# Designing an antibody Fv against a DUF960 protein

The target, a DUF960 domain-containing protein from Eubacteriales: MFDRERYLTKGVAKEIEVEMQILLWSLVDNLQPPKDYLQVFELLKLSNGSTRIVHTQEEPEYRSEISVDIEVSKERLKIFIIDSGEYSTMLLSSEY

The starting antibody Fv: VH: EVQLQQSGAELVKPGASVKLSCTASGFIITFFFMHWVKQRPEQGLEWIGRISARKGKQKYDPKFQGKATITADTSSNTAYLQLSSLTSEDTAVYYCARFDSSFYWGQGTTLTVSS VL: DIVLTQSQKFMSTSVGDRVSVTCKASQNVGRELAWYQQKPGQSPKALIYSASRRASGVPDRFTGSGSGTDFTLTISNVQSEDLAEYFCQQLYGVSFTFGGGTKLEIK

Predicted structure:
């Protein structure tokens, strides 16, 4: 799962820096199997200048919070990484 | 498994400088903040500063501005703390850490400043 | 710097008791507060983050509460292995300052 071709939407390309894209994929790669087909990321701009990433999946239940120095343009963004079998896609939750 | 492995104990003379190291395994420091903390028995835990490893940008507690220099080498996955113009007040245990929901700490490095 | 005050420097309790450790911030830090346990000769170990969320592997008897300036770590059903020093840390400001610590003794 998540081991085939990887795509991202134009919305992600516009809103999310390349370093953040790489990091979000790596968080999925480092997750212990089994993995849910839907990986959820909430990106929150913090007052101390860092960005909080809240990573969740439903089955099995998983949650982590990390802080990084990669900027986001909005106070809050929600990103999905979805495995469709033959490929995986990173997209804004608004594009779902 | 995440580990932060720190360099060994140091015994140094007043006026000298020292460079302590912290090597990460189980994650790549590039995207994270790496922190340094000083601990003395009667003074508790003091936050020294942090570095964004990918940007090379530091933030320091004002008490350590000019005393401490934090650097990082992403190719060796290692953060460094350099302390200058050492005095007996710099005798302490120094920790590196990553502060997020998992909170990883190194094992600590004892620095002794003695004539 | 944001100053964190732990007014109780020492506390004494017995196995099975409930104890509360307090932390007061000099300004509003929202929920950006962590609690640590440190045993002699060891690195600090995180218990609570974001004021009330338990770190992975931390027993249910450790609970965090509060927001803004007043925070509490509560240890229910105290065990002999809870003999340690407990610190708060704020992660809101530019500097990530710590409280002075509270040493818990078990009778």
């Amino acid at each position: 799962m998540f081991d085939r071709e990887r795509y991202l939407t134009k919305g992600v390309a516009k809103e999310i820096e390349v370093e953040m894209q790489i990091l979000l994929w790596s968080l999925v790669d480092n997750l212990q199997p089994p993995k849910d087909y839907l990986q959820v990321f909430e990106l929150l701009k913090l007052s101390n200048g860092s960005t909080r990433i809240v990573h969740t999946q439903e089955e099995p239940e998983y949650r982590s919070e990390i802080s990084v120095d990669i900027e986001v343009s909005k106070e809050r963004l929600k990103i999905f990484i979805i495995d469709s079998g033959e490929y995986s896609t990173m997209l804004l939750s608004s594009e779902y | 498994e995440v580990q932060l492995q720190q360099s060994g104990a140091e015994l140094v003379k007043p006026g000298a400088s020292v460079k302590l190291s912290c090597t990460a395994s189980g994650f790549i420091i590039t995207f994270f903040f790496m922190h340094w903390v000083k601990q003395r028995p009667e003074q508790g835990l003091e936050w020294i500063g942090r570095i964004s490893a990918r940007k090379g940008k530091q933030k320091y507690d004002p008490k350590f501005q000019g005393k401490a220099t934090i650097t990082a080498d992403t190719s060796s996955n290692t953060a460094y703390l350099q302390l200058s113009s050492l005095t007996s007040e710099d005798t302490a245990v120094y920790y590196c850490a990553r502060f997020d929901s998992s909170f990883y700490w190194g094992q600590g490095t004892t620095l002794t400043v003695s004539s | 710097d944001i100053v964190l005050t732990q007014s109780q420097k020492f506390m004494s309790t017995s196995v099975g008791d409930r104890v509360s450790v307090t932390c007061k911030a000099s300004q509003n830090v929202g929920r950006e507060l962590a609690w640590y346990q440190q045993k002699p000769g060891q690195s600090p170990k995180a218990l609570i983050y974001s004021a009330s969320r338990r770190a992975s592997g931390v027993p249910d008897r450790f609970t965090g509460s509060g927001s803004g300036t007043d925070f509490t770590l509560t240890i229910s059903n105290v065990q002999s292995e809870d003999l340690a020093e407990y610190f708060c840390q704020q992660l809101y400001g530019v500097s990530f300052t710590f409280g002075g610590g509270t040493k818990l003794e078990i009778k």

The site centres on the target's E65–V68 strand and the following D69–E71 loop. Beside them lie S47–S50, R52 and R63, with E17 and E19 at one edge. The heavy chain covers the strand and the acidic loop, while the light chain reaches S47, N48, R52, R63 and E65. Residues are numbered sequentially along each chain.

All structures and binding outcomes here are computed, and none is measured. Each design mutates the running best, initially the starting Fv, and is compared with it.

## The region around CDR-H3

Q: How would binding shift if the binder took on heavy-chain D100E?

A: It is predicted to weaken sharply, and the mutation is dropped. In CDR-H3, D100 rests against target I66, but with glutamate the complex cannot be placed reliably. The charge is the same, so the extra length may be what this spot beside the strand cannot accommodate.

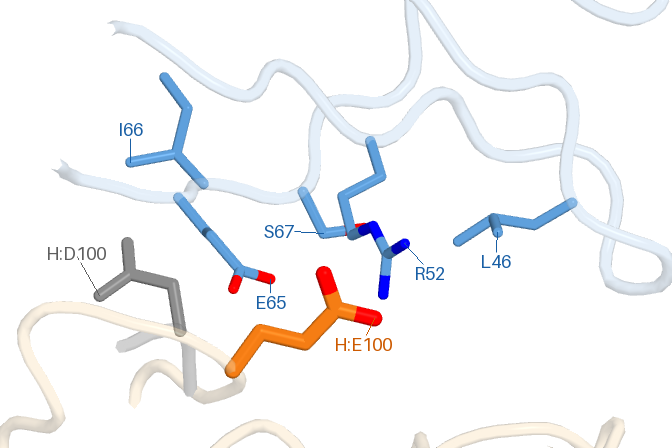
Heavy-chain D100E near target R52 and E65–S67, with the old side chain gray, the new one orange and target residues blue. Each close-up shows one of several predicted models, with close polar atoms joined by dashes; the text counts only contacts that most of the models share.

Q: Do heavy-chain F33H and S101H together favour binding or disfavour it?

A: The prediction disfavours them, so neither is kept. F33, in CDR-H1, lies across target S50 and S67–D69. Histidine hydrogen-bonds to S50 and D69 but leaves S67 and V68. In CDR-H3, H101 still bonds to target E65 but lacks serine's hold on its backbone. The new polar contacts may not repay the lost packing and backbone pairing.

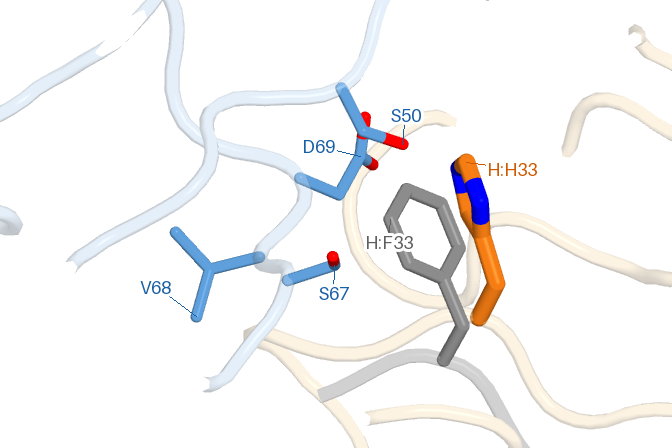
Heavy-chain F33H beside target S50 and S67–D69.

Q: Is binding worse or better with heavy-chain R98L and D100Y?

A: Far worse in the model, and both are discarded. In CDR-H3, R98 only grazes target I66, while D100 packs against it. The mutant has no dependable pose. A bulky tyrosine could crowd position 100, as glutamate may have, but the loss of arginine could also be responsible.

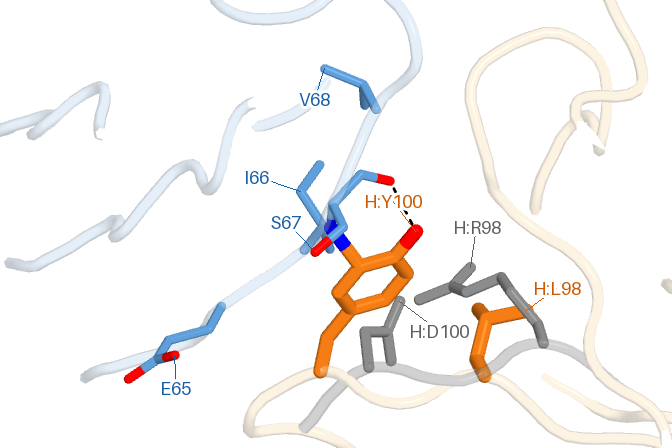
Heavy-chain D100Y and R98L near target E65–V68.

Q: What happens to affinity when heavy-chain S102P is introduced?

A: Predicted affinity rises, making this the running best. S102 has no lasting target contact, and proline merely brushes target E65 and I66, but its neighbours rearrange. Heavy-chain D100 trades target I66 for a salt bridge to R52 and a hydrogen bond to S67, and light-chain S50 also bonds to target R52. Heavy-chain S101 loses its backbone pairing with target E65, and F33 leaves target V68. Proline restricts the backbone, so it may set CDR-H3 in a more useful shape.

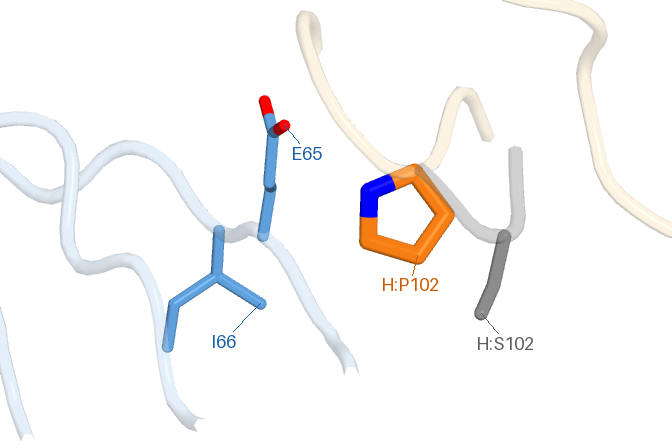
Heavy-chain S102P beside target E65 and I66.

Q: Is the variant with heavy-chain F103A and light-chain G93S a stronger binder than the running best?

A: Yes, it is predicted to be stronger, and both mutations carry forward. Neither residue at 103, in CDR-H3, steadily touches the target, and position 93, in CDR-L3, only skims target N48 either way. Elsewhere, heavy-chain S101 settles against target E65 and I66 and light-chain R53 against R63, while light-chain S50 releases target R52. The mutated residues' own contacts do not explain the gain.

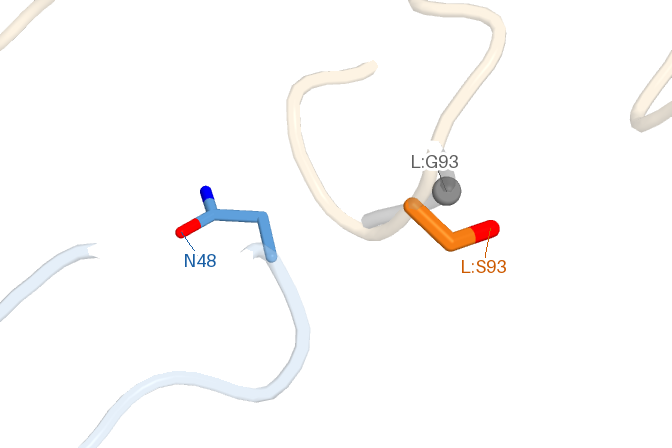
Light-chain G93S next to target N48.

## CDR-H1, CDR-H2 and the light-chain contacts

Q: How would binding shift with heavy-chain F31L?

A: It is expected to strengthen, and this becomes the running best. F31, in CDR-H1, packs against target E19 and I70 and pairs its backbone with D69. Leucine keeps the pairing and I70 but no longer touches E19. A smaller hydrophobic group may fit more comfortably beside that acidic residue.

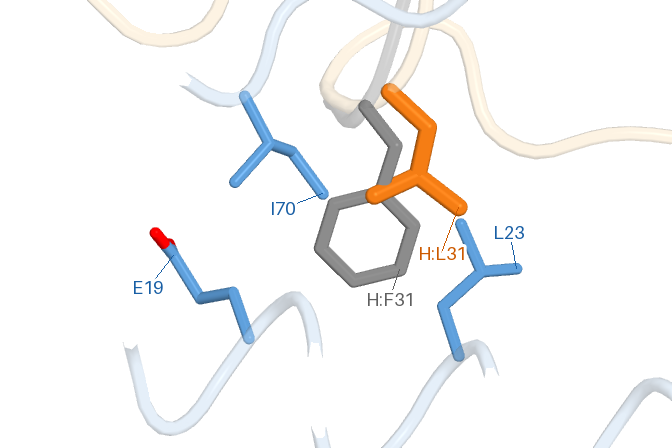
Heavy-chain F31L among target E19, L23 and I70.

Q: Do heavy-chain F32S and light-chain R53T favour binding or disfavour it?

A: They strongly disfavour predicted binding and are dropped. F32, in CDR-H1, covers target S67 and V68, whereas serine hardly reaches the strand. R53, in CDR-L2, forms a salt bridge with target E65 despite lying near the like-charged R63, and threonine holds neither. The Fv shifts, and heavy-chain L31 loses target D69 and I70. Either lost anchor could be the cause.

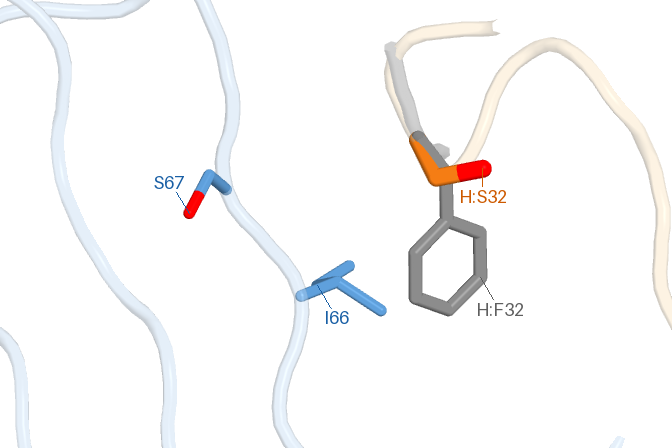
Heavy-chain F32S near target I66 and S67, with the old binder laid onto the new pose.

Q: Is binding worse or better with heavy-chain F32W and R54K?

A: Much worse, the model predicts, so the running best stays. Tryptophan keeps target V68 and swaps packing on S67 for a bond to its backbone. R54, in CDR-H2, forms a salt bridge with target E19 while packing on D69 and bonding to its backbone. Lysine pairs with E17 and E19 but abandons D69. Arginine's broad tip may span this edge better, though the larger ring at 32 could also be costly.

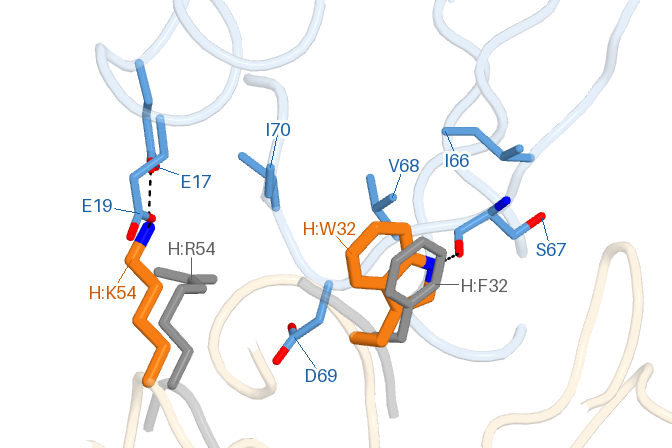
Heavy-chain R54K and F32W with target E17, E19 and I66–I70.

Q: What happens to affinity with light-chain S50D and F96Y?

A: Predicted affinity falls steeply, and neither is retained. In CDR-L2, S50 hydrogen-bonds to target E65. Aspartate instead sits close to that like charge and forms a salt bridge with target R52, which light-chain E32 loses. In CDR-L3, both rings at 96 rest on target N48, but light-chain Y92 loses its backbone pairing there. Plausibly the new acid only replaces an existing salt bridge while adding repulsion, although tyrosine's part is not separated.

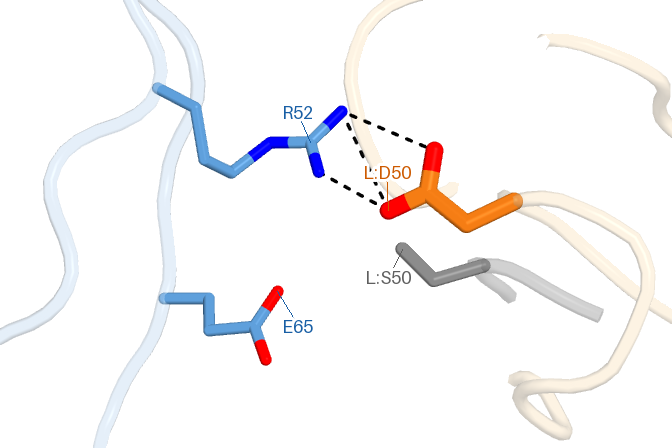
Light-chain S50D with target R52 and E65.

Q: Is the variant with heavy-chain R54M and S101K stronger than the running best?

A: No, it is predicted to be far weaker and is set aside. R54 engages target E19 and D69, and S101 sits against E65, but the mutant yields no trustworthy pose. Methionine cannot make the salt bridge, and lysine may be too long for position 101 even though its charge complements E65.

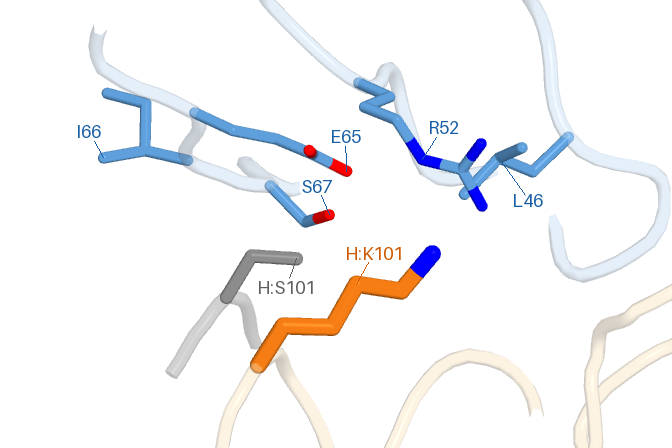
Heavy-chain S101K near target L46, R52 and E65–S67.

## The aromatic positions in CDR-H1

Q: How would binding shift with heavy-chain F33R and light-chain Y92S?

A: It would weaken in the model, so both are dropped. F33 lies against target G49, S50 and D69. Arginine adds a salt bridge to D69 and a bond to the N48 backbone, but leaves S50. Meanwhile heavy-chain R50 and R54 lose their bonds to the backbones of target N48 and D69, so arginine may simply be displacing its neighbours. In CDR-L3, S92 keeps tyrosine's backbone bonds to target S47 and N48 but loses its packing on S47.

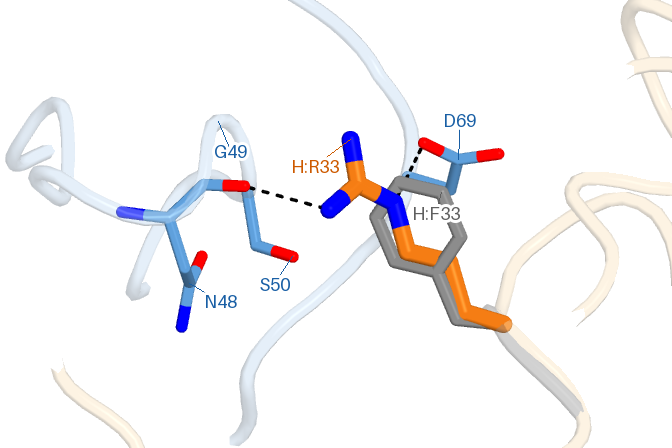
Heavy-chain F33R among target N48–S50 and D69.

Q: Does heavy-chain F33L favour binding or disfavour it?

A: It disfavours computed binding, and F33 stays. Leucine keeps target D69 but loses G49 and S50, and heavy-chain R50 and R54 again give up their bonds to the target backbone. This lone mutation suggests that hydrophobicity is not enough. Phenylalanine's broad ring seems to span both target loops in a way that histidine, arginine and leucine do not match.

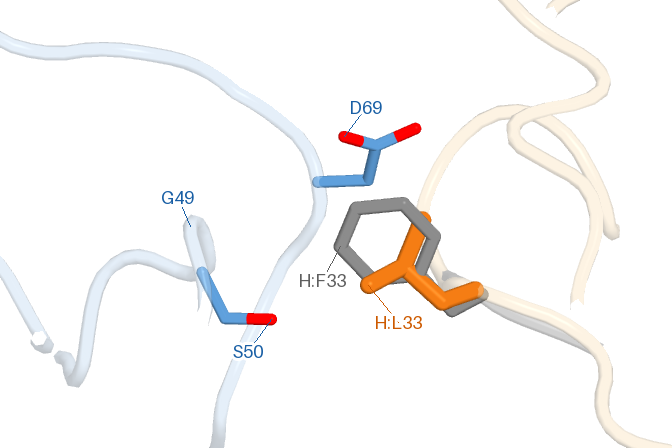
Heavy-chain F33L beside target G49, S50 and D69.

Q: Is binding worse or better with heavy-chain F32D and light-chain Y49K?

A: It is predicted to be far worse, and neither carries forward. Aspartate touches target I66 in place of S67 and V68. Y49, a framework residue, leans on target E65, while lysine finds no stable partner despite its opposite charge. The Fv shifts, with the same contact changes elsewhere as in the F32S design. That repetition suggests the ring at 32 helps seat CDR-H1, though both designs also remove a light-chain contact with target E65.

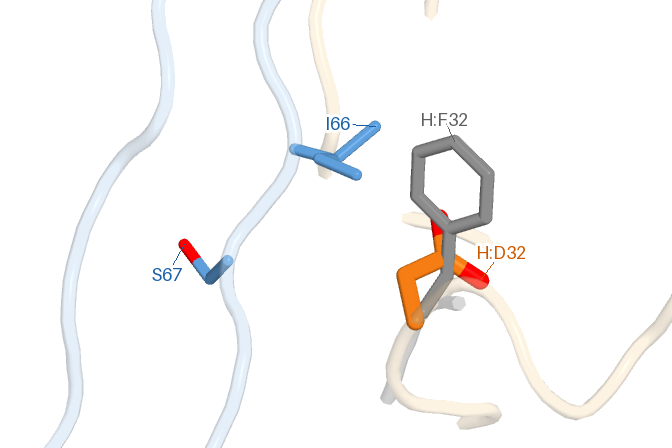
Heavy-chain F32D near target I66 and S67, with the old binder laid onto the new pose.

## Along the target strand to D69

Q: What happens to affinity with heavy-chain D100S and light-chain R31I?

A: Modelled affinity rises, and the pair joins the running best. D100 only packs against target S67, whereas S100 forms a backbone-to-backbone hydrogen bond with it. A small, neutral residue may let CDR-H3 approach the strand more closely. In CDR-L1, R31 has no steady contact and isoleucine just brushes target R52. Removing a positive charge near that arginine could also help.

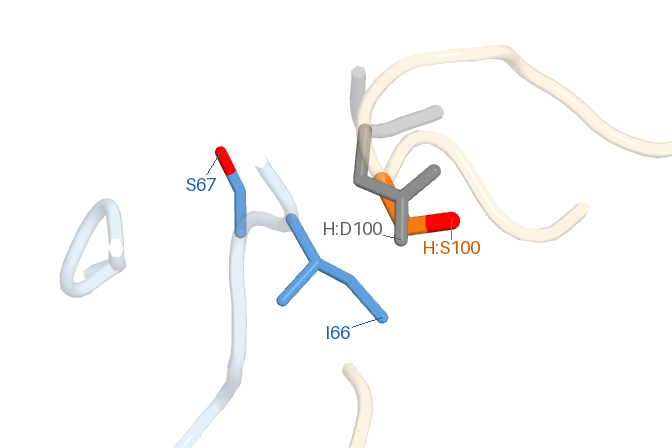
Heavy-chain D100S beside target I66 and S67.

Q: Is the variant with heavy-chain S100D and S101N stronger than the running best?

A: No, it is predicted to be weaker and is not kept. Restoring aspartate turns the backbone bond with target S67 back into simple packing. Asparagine at 101 gains a hydrogen bond to target E65 but loses serine's bond to S67. Both mutations thus loosen the hold on S67, which may account for the decline.

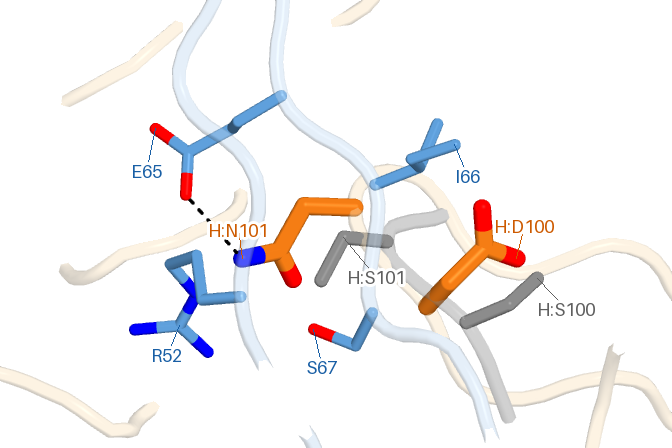
Heavy-chain S100D and S101N near target R52 and E65–S67.

Q: How would binding shift with heavy-chain S52T and A53P?

A: It is expected to weaken greatly, so both are discarded. In CDR-H2, S52 hydrogen-bonds to target D69 and A53 lightly touches it. Neither replacement keeps a steady contact, and heavy-chain R54 also stops packing on D69. New bonds to D69 from heavy-chain F33 and S100 apparently do not compensate. Threonine retains a hydroxyl, so its branching or proline's rigidity may misalign the loop.

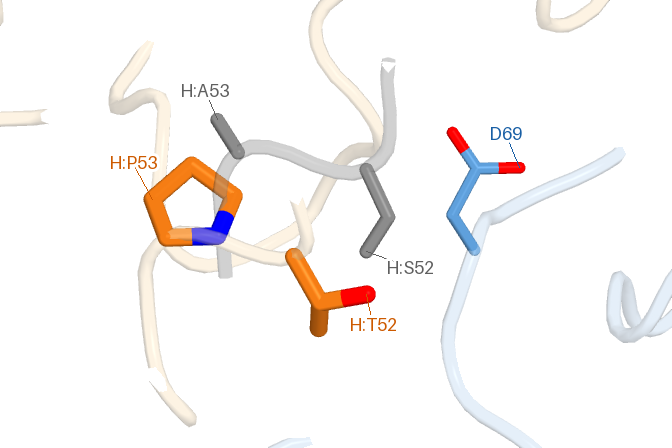
Heavy-chain S52T and A53P next to target D69.

## What the target wants

The best design overall carries heavy-chain F31L, D100S, S102P and F103A with light-chain R31I and G93S. It is predicted to bind far better than the starting Fv, with a confidently modelled interface.

Its sequence: VH: EVQLQQSGAELVKPGASVKLSCTASGFIITLFFMHWVKQRPEQGLEWIGRISARKGKQKYDPKFQGKATITADTSSNTAYLQLSSLTSEDTAVYYCARFSSPAYWGQGTTLTVSS VL: DIVLTQSQKFMSTSVGDRVSVTCKASQNVGIELAWYQQKPGQSPKALIYSASRRASGVPDRFTGSGSGTDFTLTISNVQSEDLAEYFCQQLYSVSFTFGGGTKLEIK

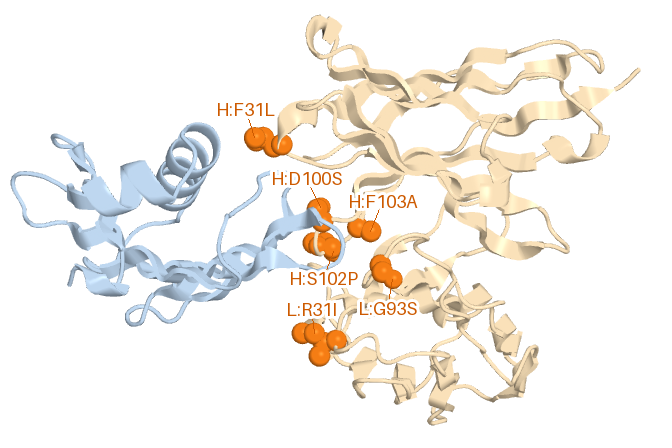
The final complex, with the target pale blue, the binder pale orange and side chains that differ from the start as orange spheres.

Along the target strand, the predictions favour small residues at heavy-chain 100 and 101, both serines bonding to target S67, followed by proline at 102. In CDR-H1, they favour leucine at 31, whose backbone pairs with target D69, and phenylalanines at 32 and 33 to cover target I66–V68 and G49, S50 and D69. At the acidic edge, the best design keeps heavy-chain S52 for target D69, R54 for E17 and E19, and K55 for E71.

On the light chain, it keeps E32 paired with target R52 and surrounds target E65 with aromatic Y49, neutral S50 and basic R53. Light-chain L91, Y92 and F96, with heavy-chain R50, hold the target's S47–N48 loop, largely through backbone bonds.

The predictions argue against longer side chains at heavy-chain 100 and 101, replacing either CDR-H1 phenylalanine, disturbing CDR-H2 around target D69, or placing an acid beside target E65. Much of this evidence comes from paired mutations, so individual blame is uncertain. Still, designs that gain a salt bridge or hydrogen bond repeatedly fare worse in the model when they give up existing packing or backbone contacts.